Design review of a minibinder against a cyclic nucleotide-binding domain

The binder covers a surface formed by several strands, a neighboring loop and the C-terminal helix of the target, a cyclic nucleotide-binding domain-containing protein from Alphaproteobacteria. All structures and effects reported here come from prediction, and none is measured.

Target sequence: MNTTLEMMEKIPFFSGFSHEEKKLLAVSDRSFVRFKDGEVIIQQGDFENSAVFIILTGSASVRKEEYHNHIIDYIETGSIVGEAAFLVNGRSRMASIIADGVVETFTLDRNTLEQFDCALQLKITRKLAEIIVERLDKMHGAMAALID

Starting binder, 78 residues in three helices: MDFFDDHQELFEAFFEYMRLVNGSRSGRRSRGRRRRRRRRRRRALARIVRSLRRMKNPRDRRRFLRLFAEIAIDLLFY

Predicted structure:
């Protein structure tokens, strides 16, 4: 638990949380999952698991069937994945995330989120929304540069 | 997906470009690494733009731009 809290302290997502809030997030052993090299963290098309994952250590690769399972992105320590199905009910997984070596994650499913008090739920949801808006802003700039 | 296979190198360059745009997920980069990433991003962009300009058929160029927009959306969420 202390080692897990130490990993969380190094991750930007958790920087806006108080020490007591981080302890609440770390209370369940089920919130921390280790993956072996080559293990599937998220399987494209999965409808059953809607957890969000934050990479605490290690890296992973992203693949989609639409792009012939080529690696379309690399996921590094501190990255967040799985947020679409976590935030939006009834959504299947949009890509596969495969561990490249040993990966340690913080994971949160919606049922666990709903057990926190409202202030903590709002803080988590707001941080995810801010990250998504930042990605959208970057994408907008990148596409504008191509259109010329 | 025949179009993707026929132009795989260009799509791979676009994936690299988008990864370099989005690559600050951890947020901890030194000033030197940020400069190197910015240079690589500009080179990737130039490679894509040059490839698009060499296309004789303007319909193909518009099709690539539409597909690139779809890919960019696909890269927002996992």
């Amino acid at each position: 638990m202390n080692t897990t809290l130490e990993m969380m302290e190094k991750i930007p997502f958790f920087s806006g949380f108080s020490h007591e809030e981080k302890k609440l997030l770390a209370v369940s052993d089920r919130s921390f999952v280790r993956f072996k090299d080559g293990e599937v963290i998220i399987q494209q098309g999965d409808f059953e698991n809607s957890a969000v994952f934050i990479i605490l250590t290690g890296s992973a690769s992203v693949r989609k069937e639409e792009y012939h399972n080529h690696i379309i992105d690399y996921i590094e320590t501190g990255s967040i994945v799985g947020e679409a199905a976590f935030l939006v009910n009834g959504r299947s997984r949009m890509a596969s995330i495969i561990a490249d070596g040993v990966v340690e994650t913080f994971t949160l499913d919606r049922n666990t989120l709903e057990q926190f008090d409202c202030a903590l739920q709002l803080k988590i949801t707001r941080k995810l929304a801010e990250i998504i808006v930042e990605r959208l802003d970057k994408m907008h700039g990148a596409m504008a540069a191509l259109i010329d | 997906m025949d179009f993707f296979d026929d132009h795989q190198e260009l799509f791979e360059a676009f994936f690299e470009y988008m990864r370099l745009v989005n690559g600050s997920r951890s947020g901890r980069r030194s000033r030197g690494r940020r400069r190197r990433r910015r240079r690589r991003r500009r080179r990737a962009l130039a490679r894509i733009v040059r490839s698009l300009r060499r296309m004789k058929n303007p319909r193909d160029r518009r099709r690539f731009l539409r597909l690139f927009a779809e890919i960019a959306i696909d890269l927002l969420f996992y």

At the start, the binder's first helix runs from the target loop around Y67 to the target helix around A142. Its second helix meets target A145 and L146, and its third leads to a terminal residue among the target's strands. Each mutant is compared with the baseline, the best design up to that point.

Mutant 1. A69->L with Y78->I is predicted to be favorable for binding. In the third helix, leucine rests against target M143, which alanine only grazed. At the terminus, isoleucine gives up the tyrosine's hydrogen bond to target D73 and contact with I75, but keeps target V62, V81, I97 and the backbone bond to G82. Both edits plausibly suit their greasy surroundings, and both enter the baseline.

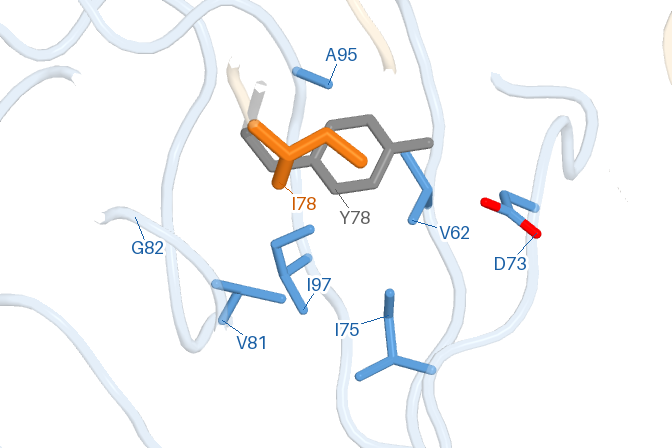
Binder edit Y78->I, with the old side chain gray, the new one orange, and target residues including V62, D73, V81 and I97 blue. In every panel, a dashed line is a polar contact in that particular model; the discussion ignores those that don't recur across predictions.

Mutant 2. As a result of G27->R, I73->V and L76->A, predicted affinity is gained. Loop residue R27 brushes target P12, while V73 loses a faint contact with target M139. A76 stays against target R135 but releases L136 and M139, and binder M18 picks up M139. A smaller residue at 76 may let the third helix settle better, though no edit is isolated. All three carry forward.

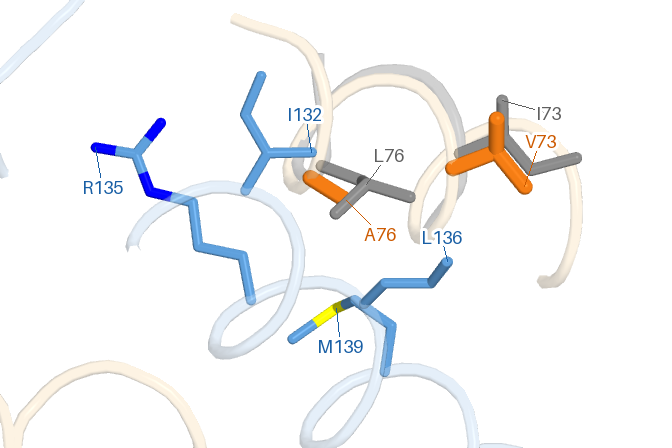
Binder edits L76->A and I73->V near target I132, R135, L136 and M139.

Mutant 3: S24->G and L75->F; predicted classification: affinity-reducing. L75, in the third helix, lies against target I72 and D73, whereas phenylalanine retains only D73, perhaps because a rigid ring fits less well. G24 scarcely reaches target K138 and may loosen the first helix. The baseline stands.

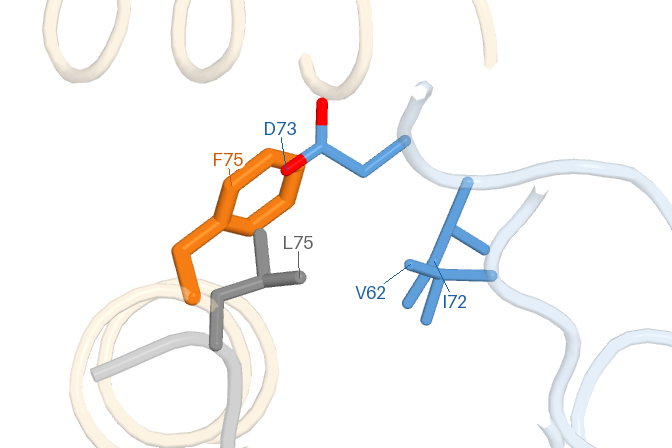
Binder edit L75->F beside target V62, I72 and D73.

Mutant 4. F11->W with R27->E is predicted to be strongly unfavorable for binding. In the baseline, F11 of the first helix leans on target Y67 and R27 grazes target P12. The mutant cannot be placed reliably on the target, so contacts cannot show whether the larger ring or the charge reversal matters more. Neither edit is kept.

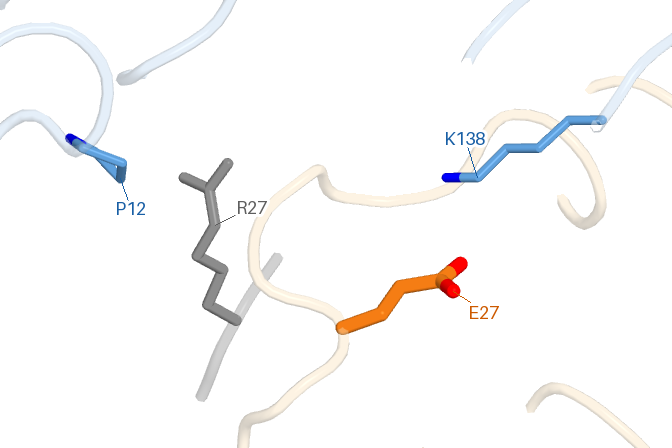
Binder edit R27->E, shown with target P12 and K138.

Mutant 5. With L67->E and F68->A, both in the third helix, computed affinity is gained. Glutamate turns a marginal contact with target Y67 into a hydrogen bond, a natural pairing with a tyrosine. Alanine surrenders most of the phenylalanine's contact with target M143, so that ring appears dispensable in this combination. Both edits join the baseline.

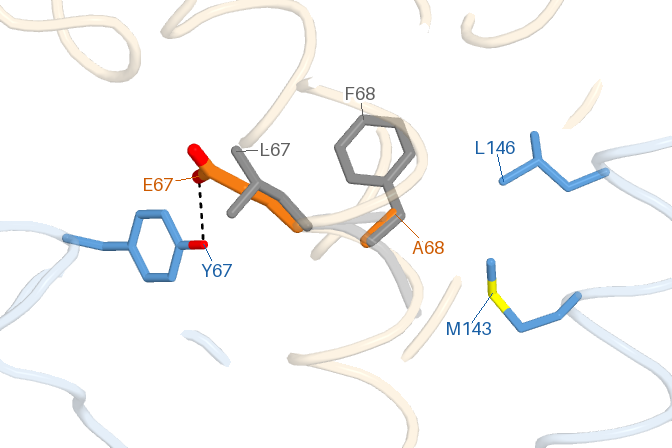
Binder edits F68->A and L67->E with target Y67, M143 and L146.

Mutant 6: F4->H and A76->E; predicted classification: strongly affinity-reducing. F4, early in the first helix, spans target Y67, H68 and H70. Histidine hydrogen-bonds to Y67 but leaves the other two. E76 touches target R135 without forming a salt bridge and loses L136, suggesting that a carboxylate is poorly accommodated at this partly nonpolar site. Both edits are dropped.

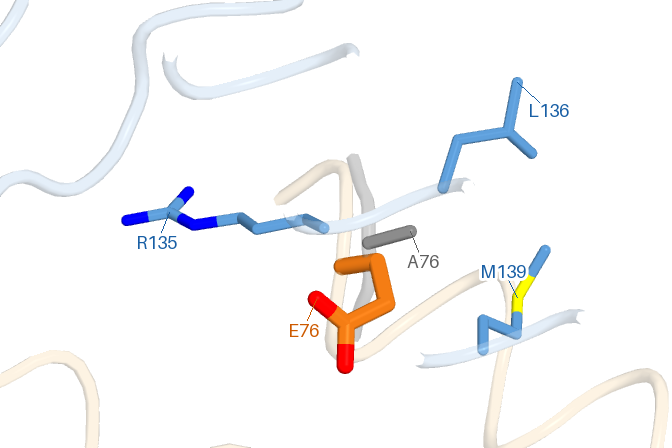
Binder edit A76->E next to target R135, L136 and M139.

Mutant 7. Y17->V with M18->Y, in the first helix, is modelled as unfavorable for binding. Valine cannot replace the tyrosine's packing and hydrogen bond to the backbone of target A142. Y18 leaves target M139 for D73, K138 and A142, and binder F14 loses target M143. The new contacts apparently fail to compensate, and the baseline is unchanged.

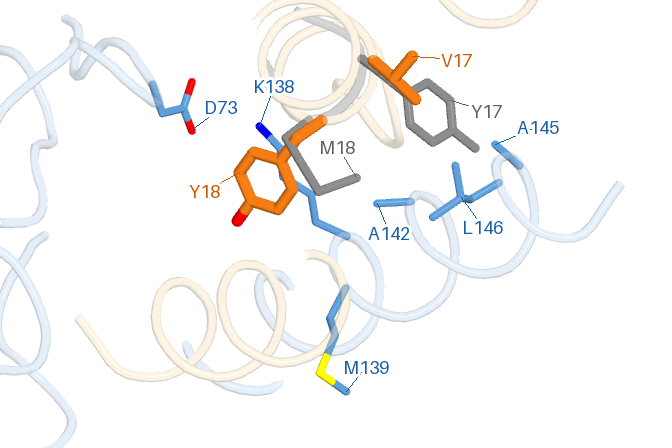
Binder edits M18->Y and Y17->V among target D73, K138, M139, A142 and A145.

Mutant 8. As a result of N22->H and D74->Y, predicted affinity is lost. Histidine preserves the first helix's hydrogen bond to target D73. In the third helix, Y74 touches target M94 and A95 but forfeits the aspartate's salt bridge with target K64, and binder F77 and I78 each shed a contact. The missing charge pair is the likelier cause. Neither edit is retained.

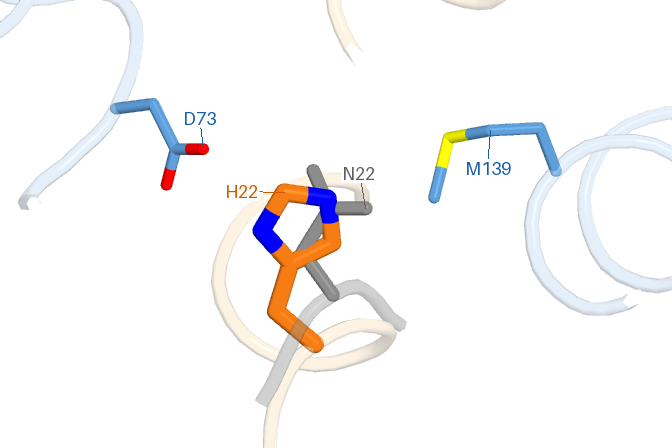
Binder edit N22->H with target D73 and M139.

Mutant 9: L45->E and E67->I; predicted classification: strongly affinity-reducing. L45, in the second helix, covers target A145 and L146, a nonpolar patch that glutamate hardly engages. Binder I67 still meets target Y67, but its side chain cannot hydrogen-bond. Either mismatch could contribute, and both edits are set aside.

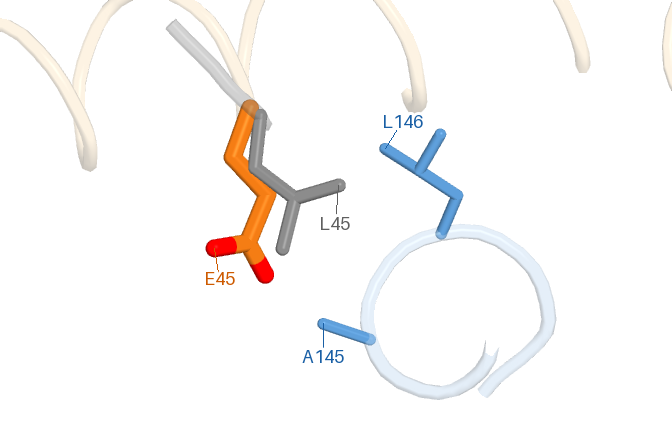
Binder edit L45->E facing target A145 and L146.

Mutant 10. F4->M with F15->L is predicted to be unfavorable for binding. Methionine keeps target Y67 but loses H68 and H70, while leucine keeps target I72 but loses Y67. The broad aromatic faces on the first helix seem to cover this loop better than aliphatic replacements do. The baseline keeps both phenylalanines.

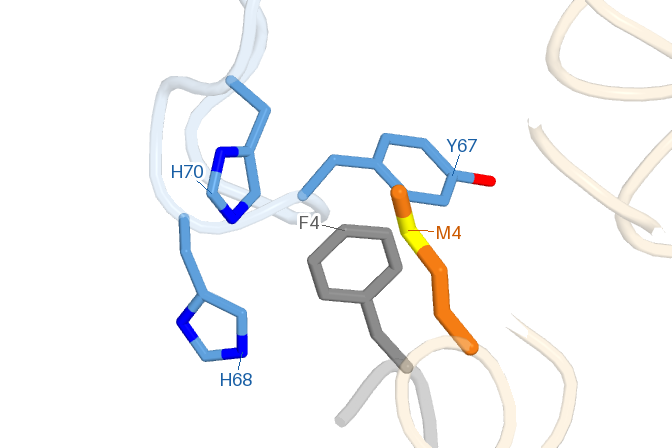
Binder edit F4->M at target Y67, H68 and H70.

Mutant 11. With I71->V and I78->Y, computed affinity is lost. V71, in the third helix, still touches target Y67. The restored terminal tyrosine regains target I75 and the hydrogen bond to D73, and loses A95. Together with mutant 1, this suggests that the site prefers isoleucine despite the extra bond, although each comparison includes a second edit. The baseline stays.

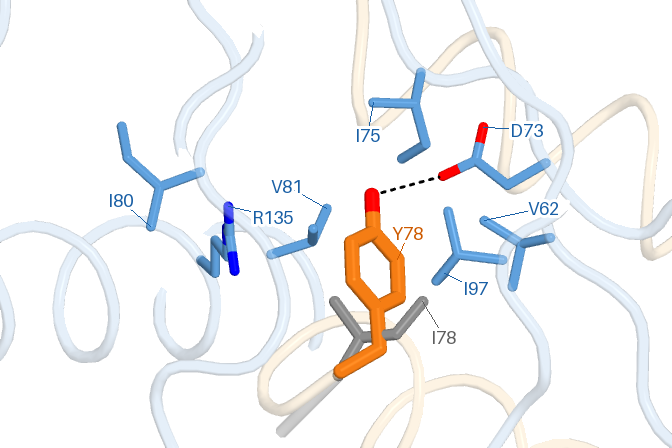
Binder edit I78->Y among target V62, D73, I75, V81 and I97.

Mutant 12: D5->E and N22->R; predicted classification: affinity-neutral. The longer E5 reaches target H68 and hydrogen-bonds to it. R22 replaces the hydrogen bond to target D73 with a salt bridge, but also approaches the positive target R135, so attraction and repulsion may cancel. The edits are not adopted.

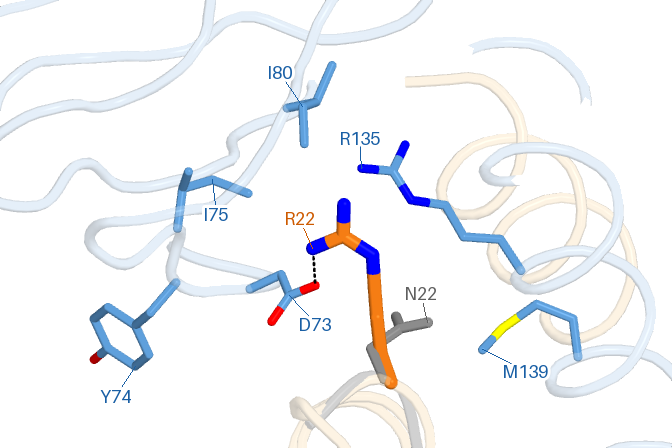
Binder edit N22->R with target D73, R135 and their neighbors.

Mutant 13. F4->W, F15->W and A76->G together are predicted to be strongly unfavorable for binding. Each tryptophan meets the same target residues as the phenylalanine it replaces, so those contacts do not explain the drop. G76 loses alanine's close fit against target R135 and L136 and may weaken the third helix, while binder N22 loses its bond to target D73. Nothing carries forward.

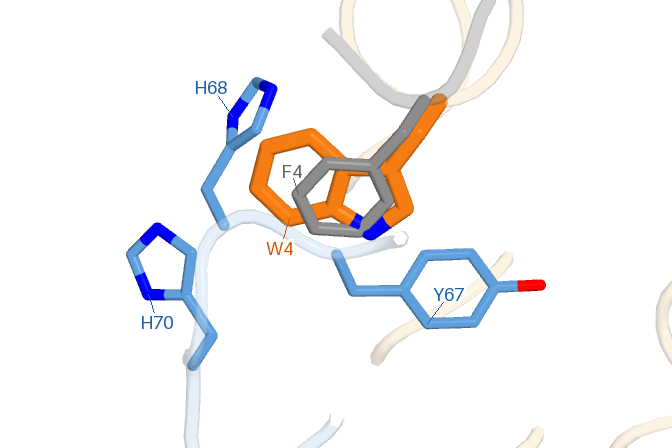
Binder edit F4->W beside target Y67, H68 and H70.

Mutant 14. As a result of D2->Y and A76->L, modelled affinity is lost. Near the binder's N-terminus, tyrosine gives up the aspartate's hydrogen bond to target H68. L76 regains target M139, but binder F77 loses target I132 and L136, and binder L69 loses target M143. The bulkier residue may displace its neighbors, which would agree with mutant 2. The baseline holds.

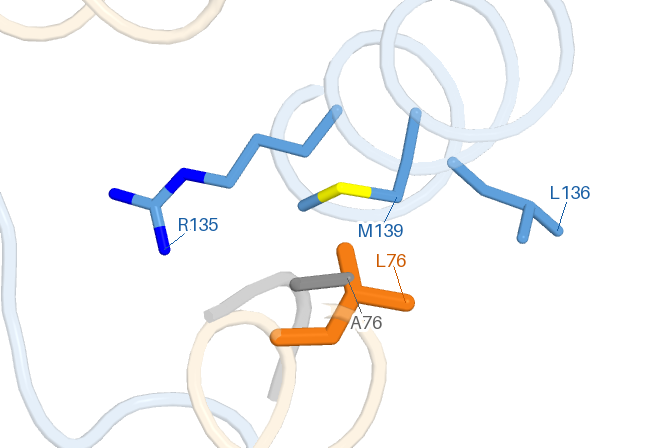
Binder edit A76->L against target R135, L136 and M139.

Mutant 15: D2->S and R19->I; predicted classification: affinity-neutral. Serine also loses the bond to target H68, which suggests that this bond is minor and points to L76 as the likelier cost in mutant 14. In the first helix, I19 covers target I72, D73 and Y74 as arginine does, so nonpolar contact may suffice there. Neither edit is taken up.

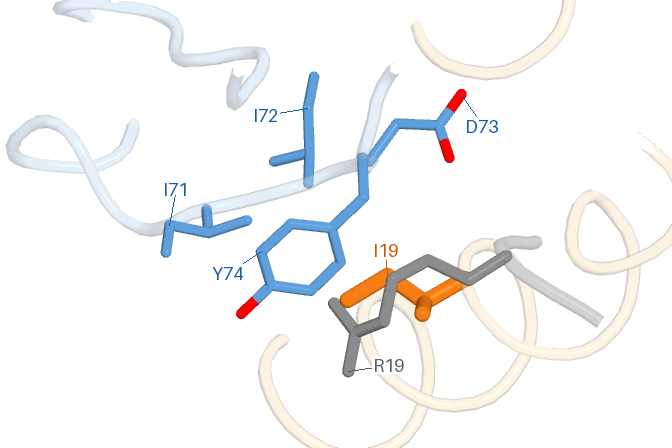
Binder edit R19->I along target I71, I72, D73 and Y74.

Mutant 16. Q8->N, F11->H and I71->H together are predicted to be strongly unfavorable for binding. N8 loses a faint contact with target H70. Both histidines leave target Y67, with H11 finding no stable partner and H71 turning to target K64. Binder F4 also loses target H68 and H70. Polar rings probably disrupt the hydrophobic cluster around this loop, and the edits are discarded.

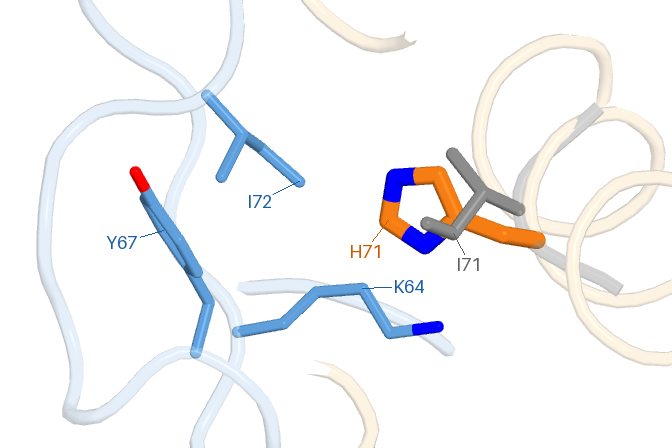
Binder edit I71->H near target K64, Y67 and I72.

Mutant 17. With I48->V and V49->K, both in the second helix, predicted affinity is gained. V48 maintains the contact with target L146. V49 only skims that leucine, whereas lysine lies along it and hydrogen-bonds to the backbone of target A145 and D148. A positive amine suits the exposed carbonyls at the end of a helix, making K49 the likelier contributor. Both edits enter the baseline.

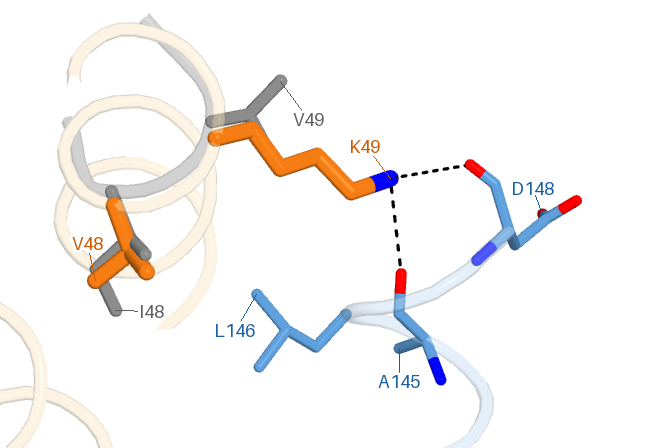
Binder edits V49->K and I48->V with target A145, L146 and D148.

Mutant 18: Q8->R and N22->F; predicted classification: affinity-neutral. R8 makes fuller contact with target H70. F22 trades the hydrogen bond to target D73 for packing against target R135, K138 and M139. Elsewhere, binder D5 loses its bond to target H68 and binder R19 its bond to the backbone of target I71. Gains and losses appear to balance, and the baseline is unchanged.

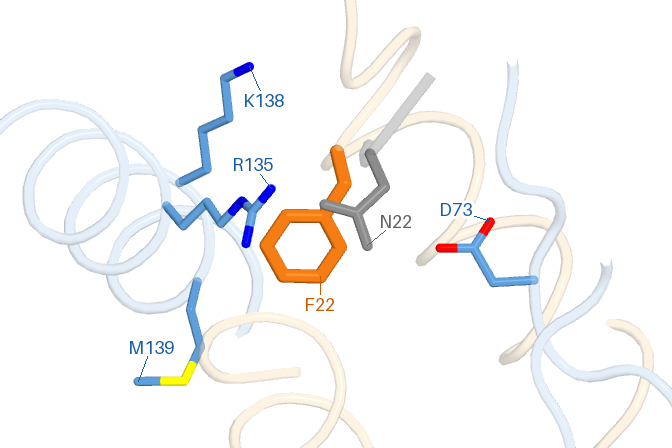
Binder edit N22->F with target D73, R135, K138 and M139.

The best design is mutant 17, which carries G27->R, I48->V, V49->K, L67->E, F68->A, A69->L, I73->V, L76->A and Y78->I. It is predicted to bind far better than the start, and its interface is modelled with confidence.

Final binder: MDFFDDHQELFEAFFEYMRLVNGSRSRRRSRGRRRRRRRRRRRALARVKRSLRRMKNPRDRRRFLREALEIAVDLAFI

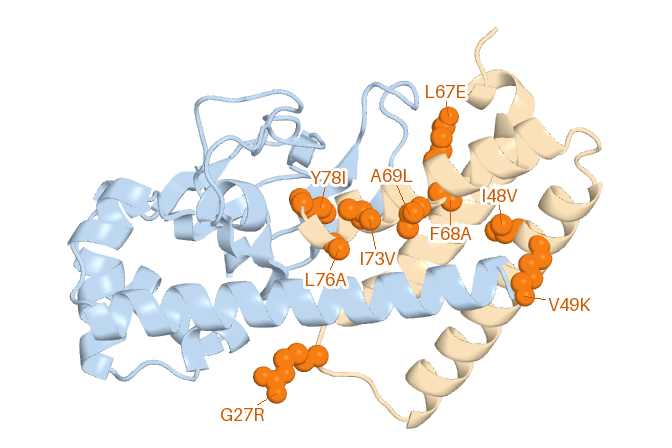
The whole final complex, with the target pale blue, the binder pale orange, and side chains that differ from the start as orange spheres.

Because edits come in groups, preferences at single positions remain inferences. At the target's Y67 loop, the predictions favor a hydrophobic cluster of binder F4, F11, F15 and I71, with E67 supplying a hydrogen bond and D74 pairing with target K64. Along the target's C-terminal helix, they favor nonpolar cover of M143 and L146 from binder F14, L45, V48 and L69, tyrosine at binder 17 against target A142, and lysine at binder 49 to cap the helix end.

At the binder's own C-terminal end, the predictions favor leucine at 75, alanine at 76 and isoleucine at 78, with F77 held against target A84 and I132. Binder positions 2, 5, 8, 19 and 22 look more tolerant, and extra contacts there bring no clear predicted gain. The changes to avoid are histidine or tryptophan in the cluster around target Y67, an acid at binder 45, loss of the acid at binder 74, and glycine, glutamate or leucine at binder 76.